User: The target is a pentapeptide repeat-containing protein from Nostoc sphaeroides, and the binder is a nanobody. Where do they meet?

Target sequence: MRPHTAFRLCLYSSQKLQGANLVGALLFEVDLSEADLTGVDLTEAHLEKASLQGATLKGASFDSAELLQTNLSGADLTRADLSFTRLKEAIIFDTKFQDACYNRLTKFSQGFDPVSAGMRWIDID

Starting nanobody: QVQLVESGGGLVQPGGSLRLSCAASGSIGRVKSRGWYRQAPGKQRELVAHIHGLGRTYYADSVKGRFTISRDNAKNTVYLQMNSLKPEDTAVYYCNEQSKKKLGGGYGNFEFYNSWGQGTQVTVSS

Predicted starting complex, target first:
């Protein structure tokens, strides 16, 4: 199924997309390796099998995003919002999660420990 | 501020049904989810069901297949349809809203809010 939103955006590796609004974007298998996605809003975006290898994602929102099998190796997710995010089978080798937020409904790859990764729990005050 | 008002609780026989409503008024930031928690006497509050701002739903395993969460955005109201009720479902049911507000001063500066209703009692007597 080809994403409708993708026809309006030329997305490529190393692209500068700071602060972009990509809410609900269909980004299946896209290559955004080493892109500057600082502060990007990817709320409910579909990134299944996409590459974000080495991307800067500081302060990005992945609220309710689908990242099944997404390559996040070397990506910087410092202070990102990963609440409700589905990261099952994501590749997270050498990925920075310092101060990224998560909640009870965030789905991580098997064996991942968000506390050891420096993430912040946000589900209960 | 957000005000959450629950209704629809009551006493029901095992196997019966109830429908809870939670009307929200006011706002704080962007709504991330709304839903229901429950607390039985002497127990910790536990998740029952939530619906995300764009419609994804989540259910506790203990209620999956028996309870259905839905919403009416025009009325700013979420519902919990509870079927096949068991004595173990006896609890005070609380409406919850999670929201996020972006603060100034750079990327990643968020304030998160949990808002709670006063609760409605559901009793399933054998």
């Amino acid at each position: 199924m080809r994403p409708h939103t993708a026809f309006r955006l030329c997305l490529y590796s190393s692209q500068k997309l700071q602060g972009a609004n990509l809410v609900g974007a269909l980004l299946f298998e896209v290559d955004l390796s080493e892109a500057d996605l600082t502060g990007v809003d990817l709320t409910e975006a579909h990134l299944e099998k996409a590459s974000l290898q080495g991307a800067t994602l500081k302060g990005a929102s992945f609220d309710s995003a689908e990242l099944l099998q997404t390559n996040l190796s070397g990506a910087d997710l410092t202070r990102a919002d990963l609440s409700f995010t589905r990261l099952k089978e994501a590749i997270i080798f050498d990925t920075k999660f310092q101060d990224a937020c998560y909640n009870r409904l965030t789905k991580f790859s098997q064996g991942f420990d968000p506390v050891s990764a420096g993430m912040r729990w946000i589900d209960i005050d | 501020q957000v005000q959450l008002v629950e209704s629809g609780g009551g006493l029901v026989q095992p196997g019966g049904s109830l429908r809870l409503s939670c009307a929200a008024s006011g706002s704080i930031g962007r709504v991330k989810s709304r839903g229901w928690y429950r607390q039985a006497p002497g127990k910790q509050r536990e998740l029952v069901a939530h619906i995300h701002g764009l419609g994804r739903t989540y259910y506790a395993d203990s209620v999956k297949g028996r309870f259905t969460i839905s919403r009416d955005n025009a009325k700013n109201t979420v519902y919990l349809q509870m079927n096949s009720l068991k004595p173990e479902d006896t609890a005070v049911y609380y409406c919850n809203e999670q929201s996020k507000k972006k603060l100034g001063g750079g990327y990643g500066n968020f304030e998160f809010y949990n808002s709670w209703g006063q609760g409605t009692q559901v009793t399933v007597s054998s």

Model: The site is a set of target loops with acidic residues (Asp41, Glu44, Asp63, Asp81) beside nonpolar ones (Phe84, Leu105, Ile122, Ile124). All structures and binding changes here are computed predictions, not measurements. Numbering is sequential along each chain, with no antibody scheme.

User: What happens with leucine in place of Gly106 and histidine in place of Asn114, both in the binder's CDR3?

Model: Predicted binding is improved, and both mutations carry forward. Gly106 has no stable partner, whereas leucine rests against target Thr38 and Gly39. His114 packs against target Ile124, which asparagine only grazes. Either could help by burying more surface.

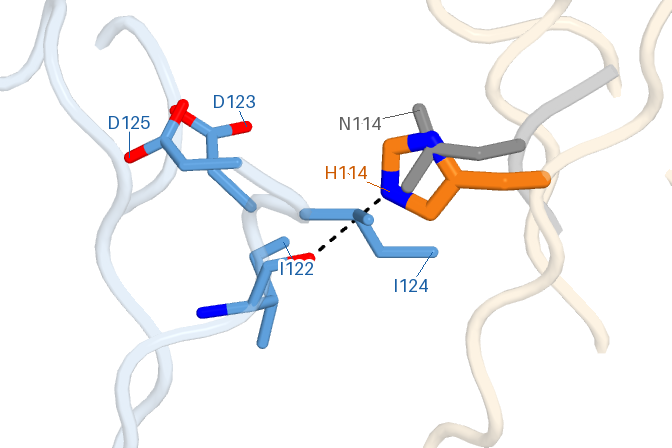
Histidine (orange) in place of Asn114 (gray), with target residues Ile122 to Asp125 (blue). In every panel, a dashed line is a polar contact in that particular model; the description keeps to bonds found in a majority of the models.

User: Building on that, what about tyrosine in place of Leu106 and methionine in place of Phe112?

Model: This pair is predicted to weaken binding relative to the best design so far. The nanobody docks differently, with Tyr106 against target Gly59 and Arg79. Phe112 covers target Asp81, Cys101 and Ile122, but methionine meets target Ile124 instead.

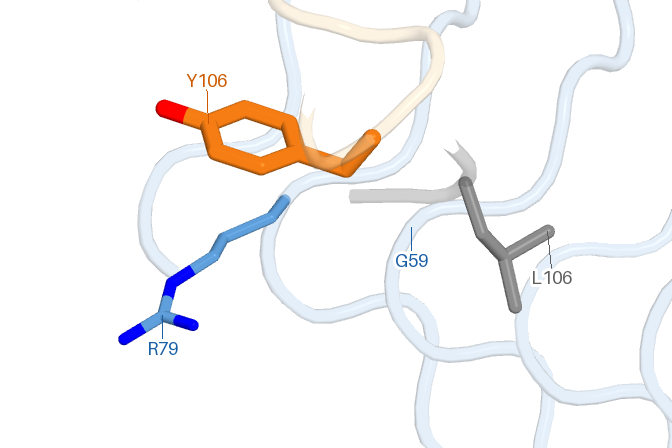
Tyrosine in place of Leu106 near target Gly59 and Arg79, with the old binder overlaid on the new pose.

User: And proline in place of Lys32 in CDR1, with alanine in place of Asn109 in CDR3?

Model: Predicted binding is essentially unchanged, so neither is kept. Proline loses lysine's salt bridges to target Asp63 and Asp81, and alanine trades a hydrogen bond to target Arg79 for packing. The contacts don't explain why this costs so little.

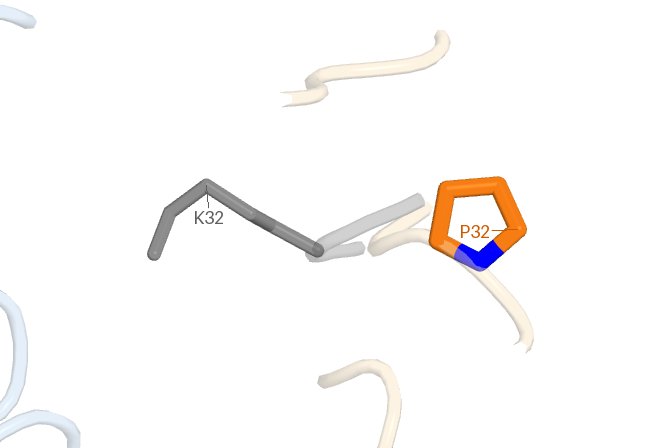
Proline in place of Lys32, with the old binder overlaid on the new pose.

User: How about tyrosine in place of Ser33 in CDR1 and arginine in place of Gly53 in CDR2?

Model: Predicted binding is sharply reduced. Ser33 only brushes target Phe84, and Gly53 hardly reaches target Glu44. Two bulky replacements may crowd the interface, but the design has no reliable pose to confirm that.

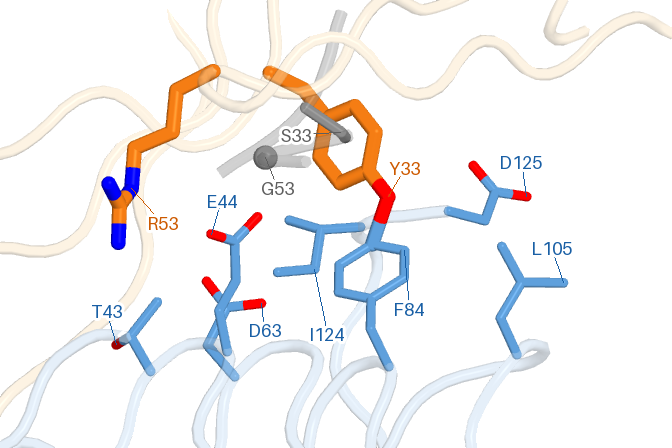
Tyrosine in place of Ser33 and arginine in place of Gly53, with target Glu44, Asp63 and Phe84.

User: What about proline in place of Gly108 and glutamine in place of Phe110, in CDR3?

Model: They are predicted to destabilize the complex greatly, leaving its arrangement uncertain. Beforehand, Gly108 skims target Arg79, while Phe110 lies against target Asp81 and makes a backbone hydrogen bond to target Arg120. A stiffer loop or the missing aromatic ring could be responsible.

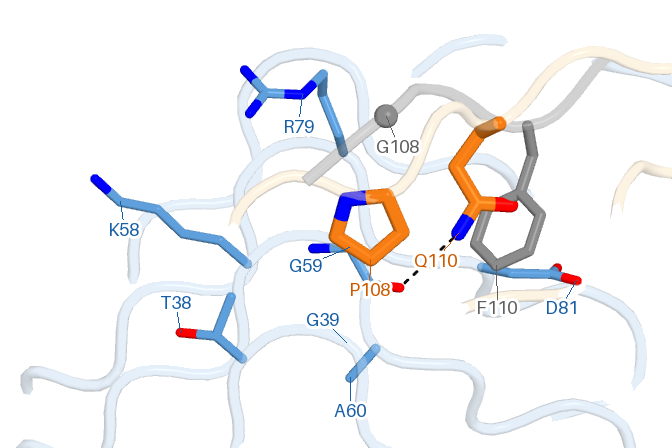
Proline in place of Gly108 and glutamine in place of Phe110, with target Gly59, Arg79 and Asp81.

User: What does aspartate in place of Leu106 do?

Model: Predicted binding stays about level, so leucine is retained. Aspartate loses the packing on target Thr38 and Gly39, but binder Arg30 gains a hydrogen bond to target Thr43 and binder Tyr107 reaches target Gly19, perhaps compensating.

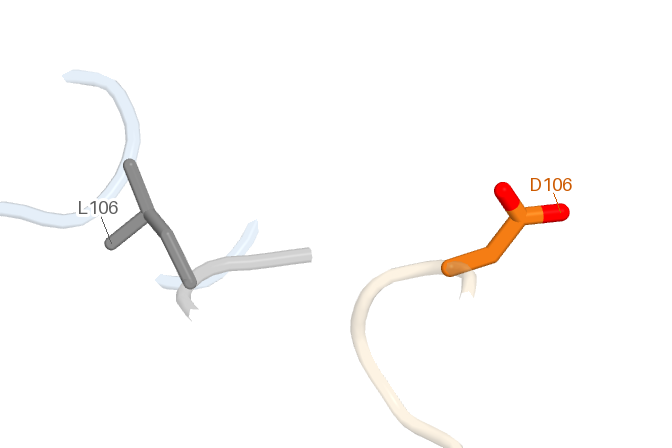
Aspartate in place of Leu106, with the old binder overlaid on the new pose.

User: What about aspartate in place of Leu54 in CDR2, with isoleucine in place of Phe110?

Model: These mutations are predicted to weaken binding. Leu54 lies against target Glu44, so an aspartate there might be repelled, while branched isoleucine may fit poorly where the flat ring meets target Asp81. The docking is too uncertain to check either idea.

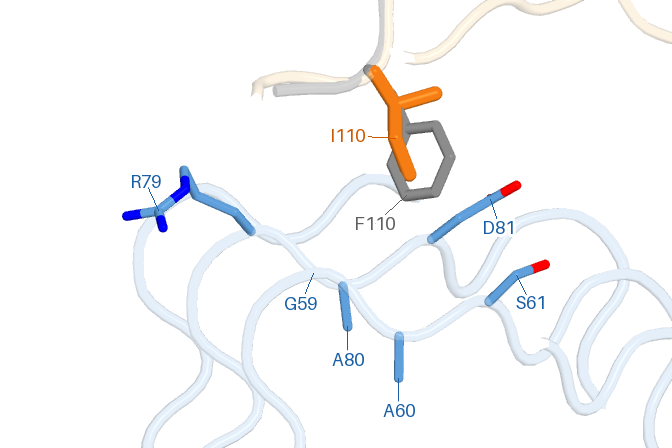
Isoleucine in place of Phe110, with target Gly59, Ala60, Ser61 and Asp81.

User: And asparagine in place of Leu106?

Model: Here predicted binding is reduced. Asparagine finds no lasting partner, and hydrogen bonds vanish from binder Lys100 to target Ser61 and from binder Tyr107 to target Arg79. Since aspartate is tolerated at this position, these indirect losses may matter more than leucine's packing.

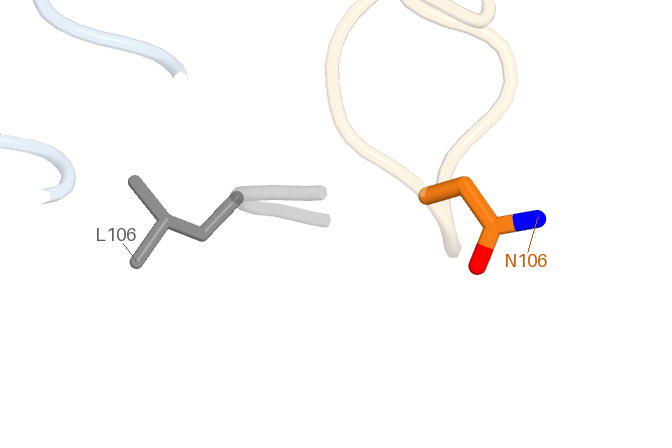
Asparagine in place of Leu106, with the old binder overlaid on the new pose.

User: How does a design with tyrosine in place of Gly108 fare?

Model: The mutation is predicted to destabilize the complex. Tyrosine adds packing against target Thr38, Lys58 and Gly59, but binder Leu54, Lys100 and Lys102 lose their respective hydrogen bonds to target Glu44, Ser61 and Gly59. Making room for the ring may pull other parts of the interface out of line.

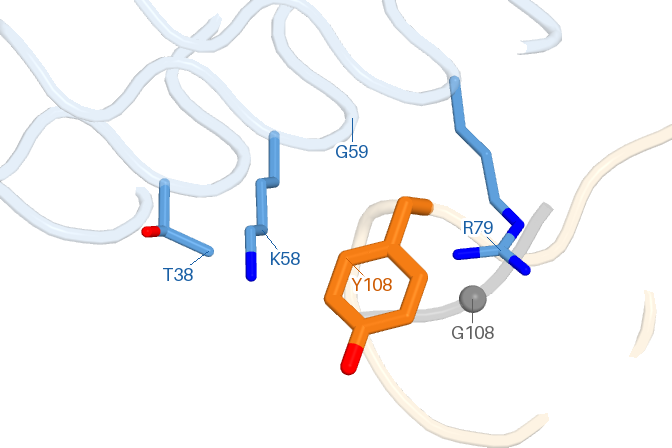
Tyrosine in place of Gly108, with target Thr38, Lys58, Gly59 and Arg79.

User: What about isoleucine in place of His52 in CDR2 and proline in place of Lys100 in CDR3?

Model: Predicted binding is greatly reduced, and no dependable docking emerges. His52 hydrogen-bonds to target Asp63 and Ser64 and touches target Phe84. Lys100 hydrogen-bonds to target Ser61 and forms a salt bridge with target Asp81. Neither new side chain can supply those polar links, and proline may also distort CDR3.

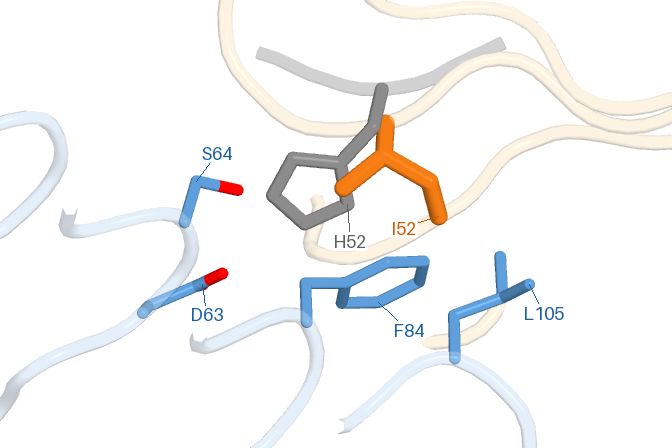
Isoleucine in place of His52, overlaid on the earlier pose, with target Asp63, Ser64, Phe84 and Leu105.

User: And histidine in place of Tyr107, with glycine in place of Asn109, both in CDR3?

Model: Together they are predicted to strengthen binding, and this becomes the best design so far. His107 keeps the backbone hydrogen bond to target Arg79 but gives up tyrosine's contact with target Thr38, while Gly109 loses asparagine's bond to that arginine. The gains are next door: binder Leu106 reaches target Gly19, and binder Phe110 reaches target Gly59. Smaller residues may let the loop settle closer.

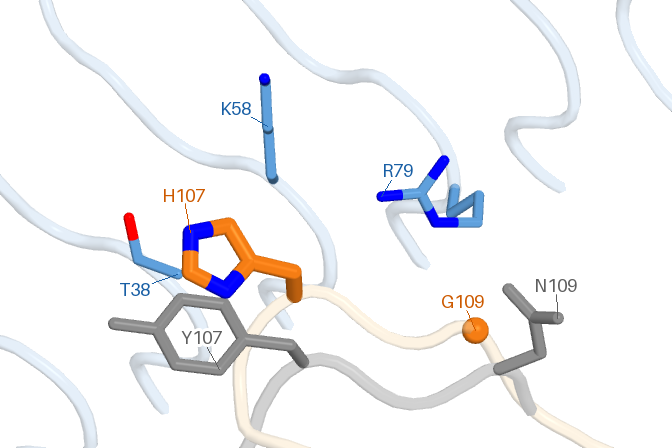
Histidine in place of Tyr107 and glycine in place of Asn109, with target Thr38, Lys58 and Arg79.

User: What happens with arginine in place of Lys100 and proline in place of Phe110?

Model: They are predicted to weaken binding severely. Arginine pairs with target Asp41 rather than Asp81. Phe110 spreads across target Gly59, Ala60, Ser61 and Asp81, whereas proline meets only target Cys101. The nanobody shifts, and its Leu106 leaves target Gln18 and Gly19. Either mutation could be unseating the loop.

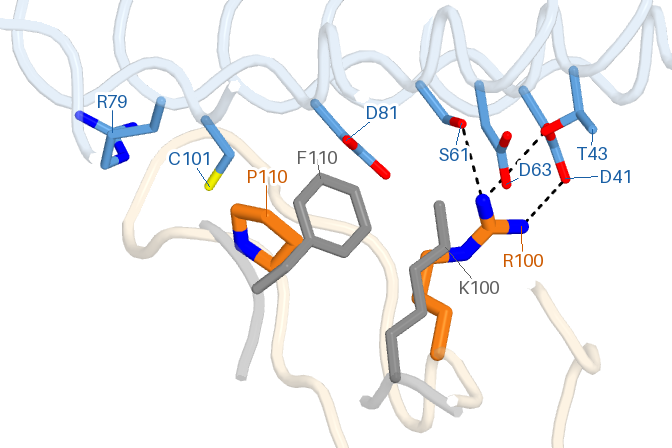
Arginine in place of Lys100 and proline in place of Phe110, with target Asp41, Ser61, Asp81 and Cys101.

User: How about threonine in place of Arg30 in CDR1, with phenylalanine in place of His52 and arginine in place of Gly53 in CDR2?

Model: This combination is predicted to stabilize the complex, and all three carry forward. Thr30 makes no lasting contact, but Arg53 takes over Arg30's salt bridge to target Asp41, rests on target Thr43 and forms a backbone hydrogen bond to target Glu44. Phe52 exchanges histidine's hydrogen bonds for packing against target Ser64 and Phe84. The earlier loss with Arg53 may therefore reflect its neighbours, such as binder Tyr33, though no design isolates it.

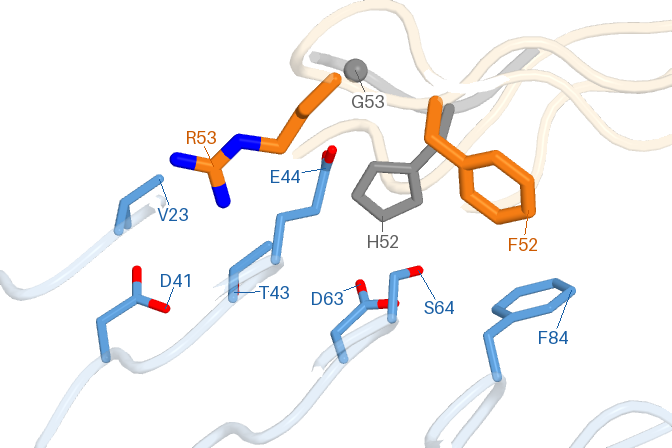
Phenylalanine in place of His52 and arginine in place of Gly53, with target Asp41, Thr43, Glu44, Ser64 and Phe84.

User: What about valine in place of Phe52 and threonine in place of Lys100?

Model: Predicted binding is reduced. Valine no longer reaches target Phe84, and threonine loses lysine's links to target Ser61 and Asp81. Both side chains seem too short to span the gap.

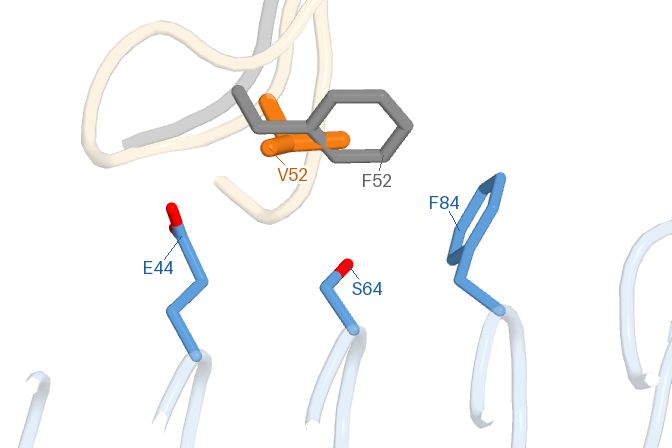
Valine in place of Phe52, with target Glu44, Ser64 and Phe84.

User: And tyrosine in place of Phe52, with serine in place of Phe112?

Model: That pair is predicted to destabilize the complex. Tyrosine still meets target Phe84 and adds a hydrogen bond to the backbone of target Asp125, but serine loses the ring's packing on target Asp81 and Cys101. Salt bridges also break from binder Lys32 to target Asp81 and from binder Arg53 to target Asp41, which may outweigh the new contacts.

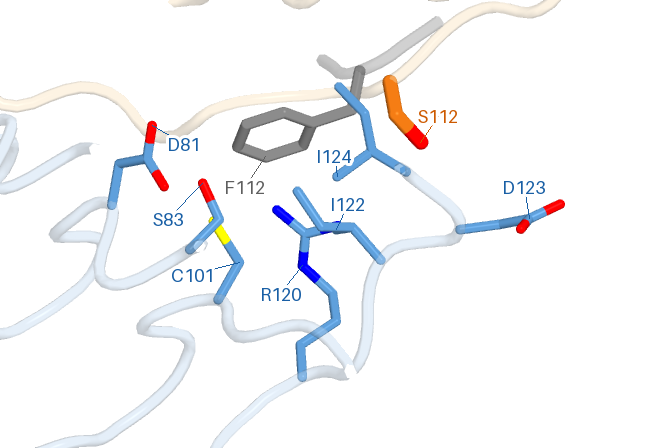
Serine in place of Phe112, with target Asp81, Cys101, Ile122 and Ile124.

User: What does leucine in place of His50 in CDR2 do?

Model: Predicted binding is improved, and the mutation is kept. Histidine has no regular partner, while leucine joins binder Phe52 against target Phe84, plausibly shielding more of that nonpolar ring from water. Tyr37 in the binder's framework also gains a hydrogen bond to the backbone of target Ile124.

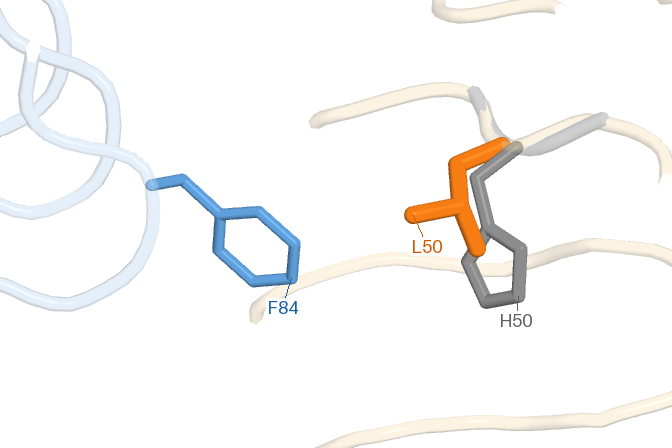
Leucine in place of His50, with target Phe84.

User: Which design is best overall?

Model: That last one, with predicted binding greatly improved over the start. It carries Thr30, Leu50, Phe52, Arg53, Leu106, His107, Gly109 and His114.

Final nanobody: QVQLVESGGGLVQPGGSLRLSCAASGSIGTVKSRGWYRQAPGKQRELVALIFRLGRTYYADSVKGRFTISRDNAKNTVYLQMNSLKPEDTAVYYCNEQSKKKLGGLHGGFEFYHSWGQGTQVTVSS

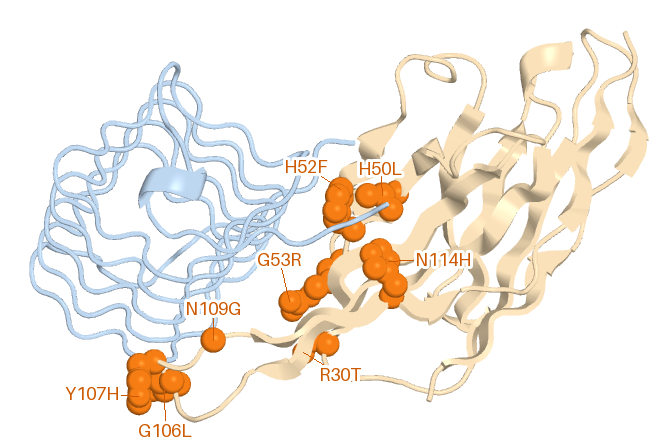
The whole final complex, with the target in pale blue, the binder in pale orange and side chains that differ from the start as orange spheres.

User: So what does this target want from a binder?

Model: The predictions favor positive side chains facing its acids: binder Lys100 at target Asp81 and binder Arg53 at target Asp41. Binder Lys32 also forms salt bridges, though it appears replaceable. Around these they favor nonpolar packing, with binder Leu50 and Phe52 on target Phe84, binder Phe110 across target Gly59 and Asp81, and binder Phe112 against target Cys101 and Ile122. Binder Leu106 and His114 extend the interface to target Thr38 and Ile124, respectively. Only Leu50's benefit is isolated; the other gains come in combinations.

The predictions argue against bulk at binder position 108 and asparagine at 106. Every design that replaces Lys100, Phe110 or Phe112 also has reduced predicted binding, although always alongside another mutation, so the safest course is to keep that lysine and both rings, with small, flexible residues at 108 and 109.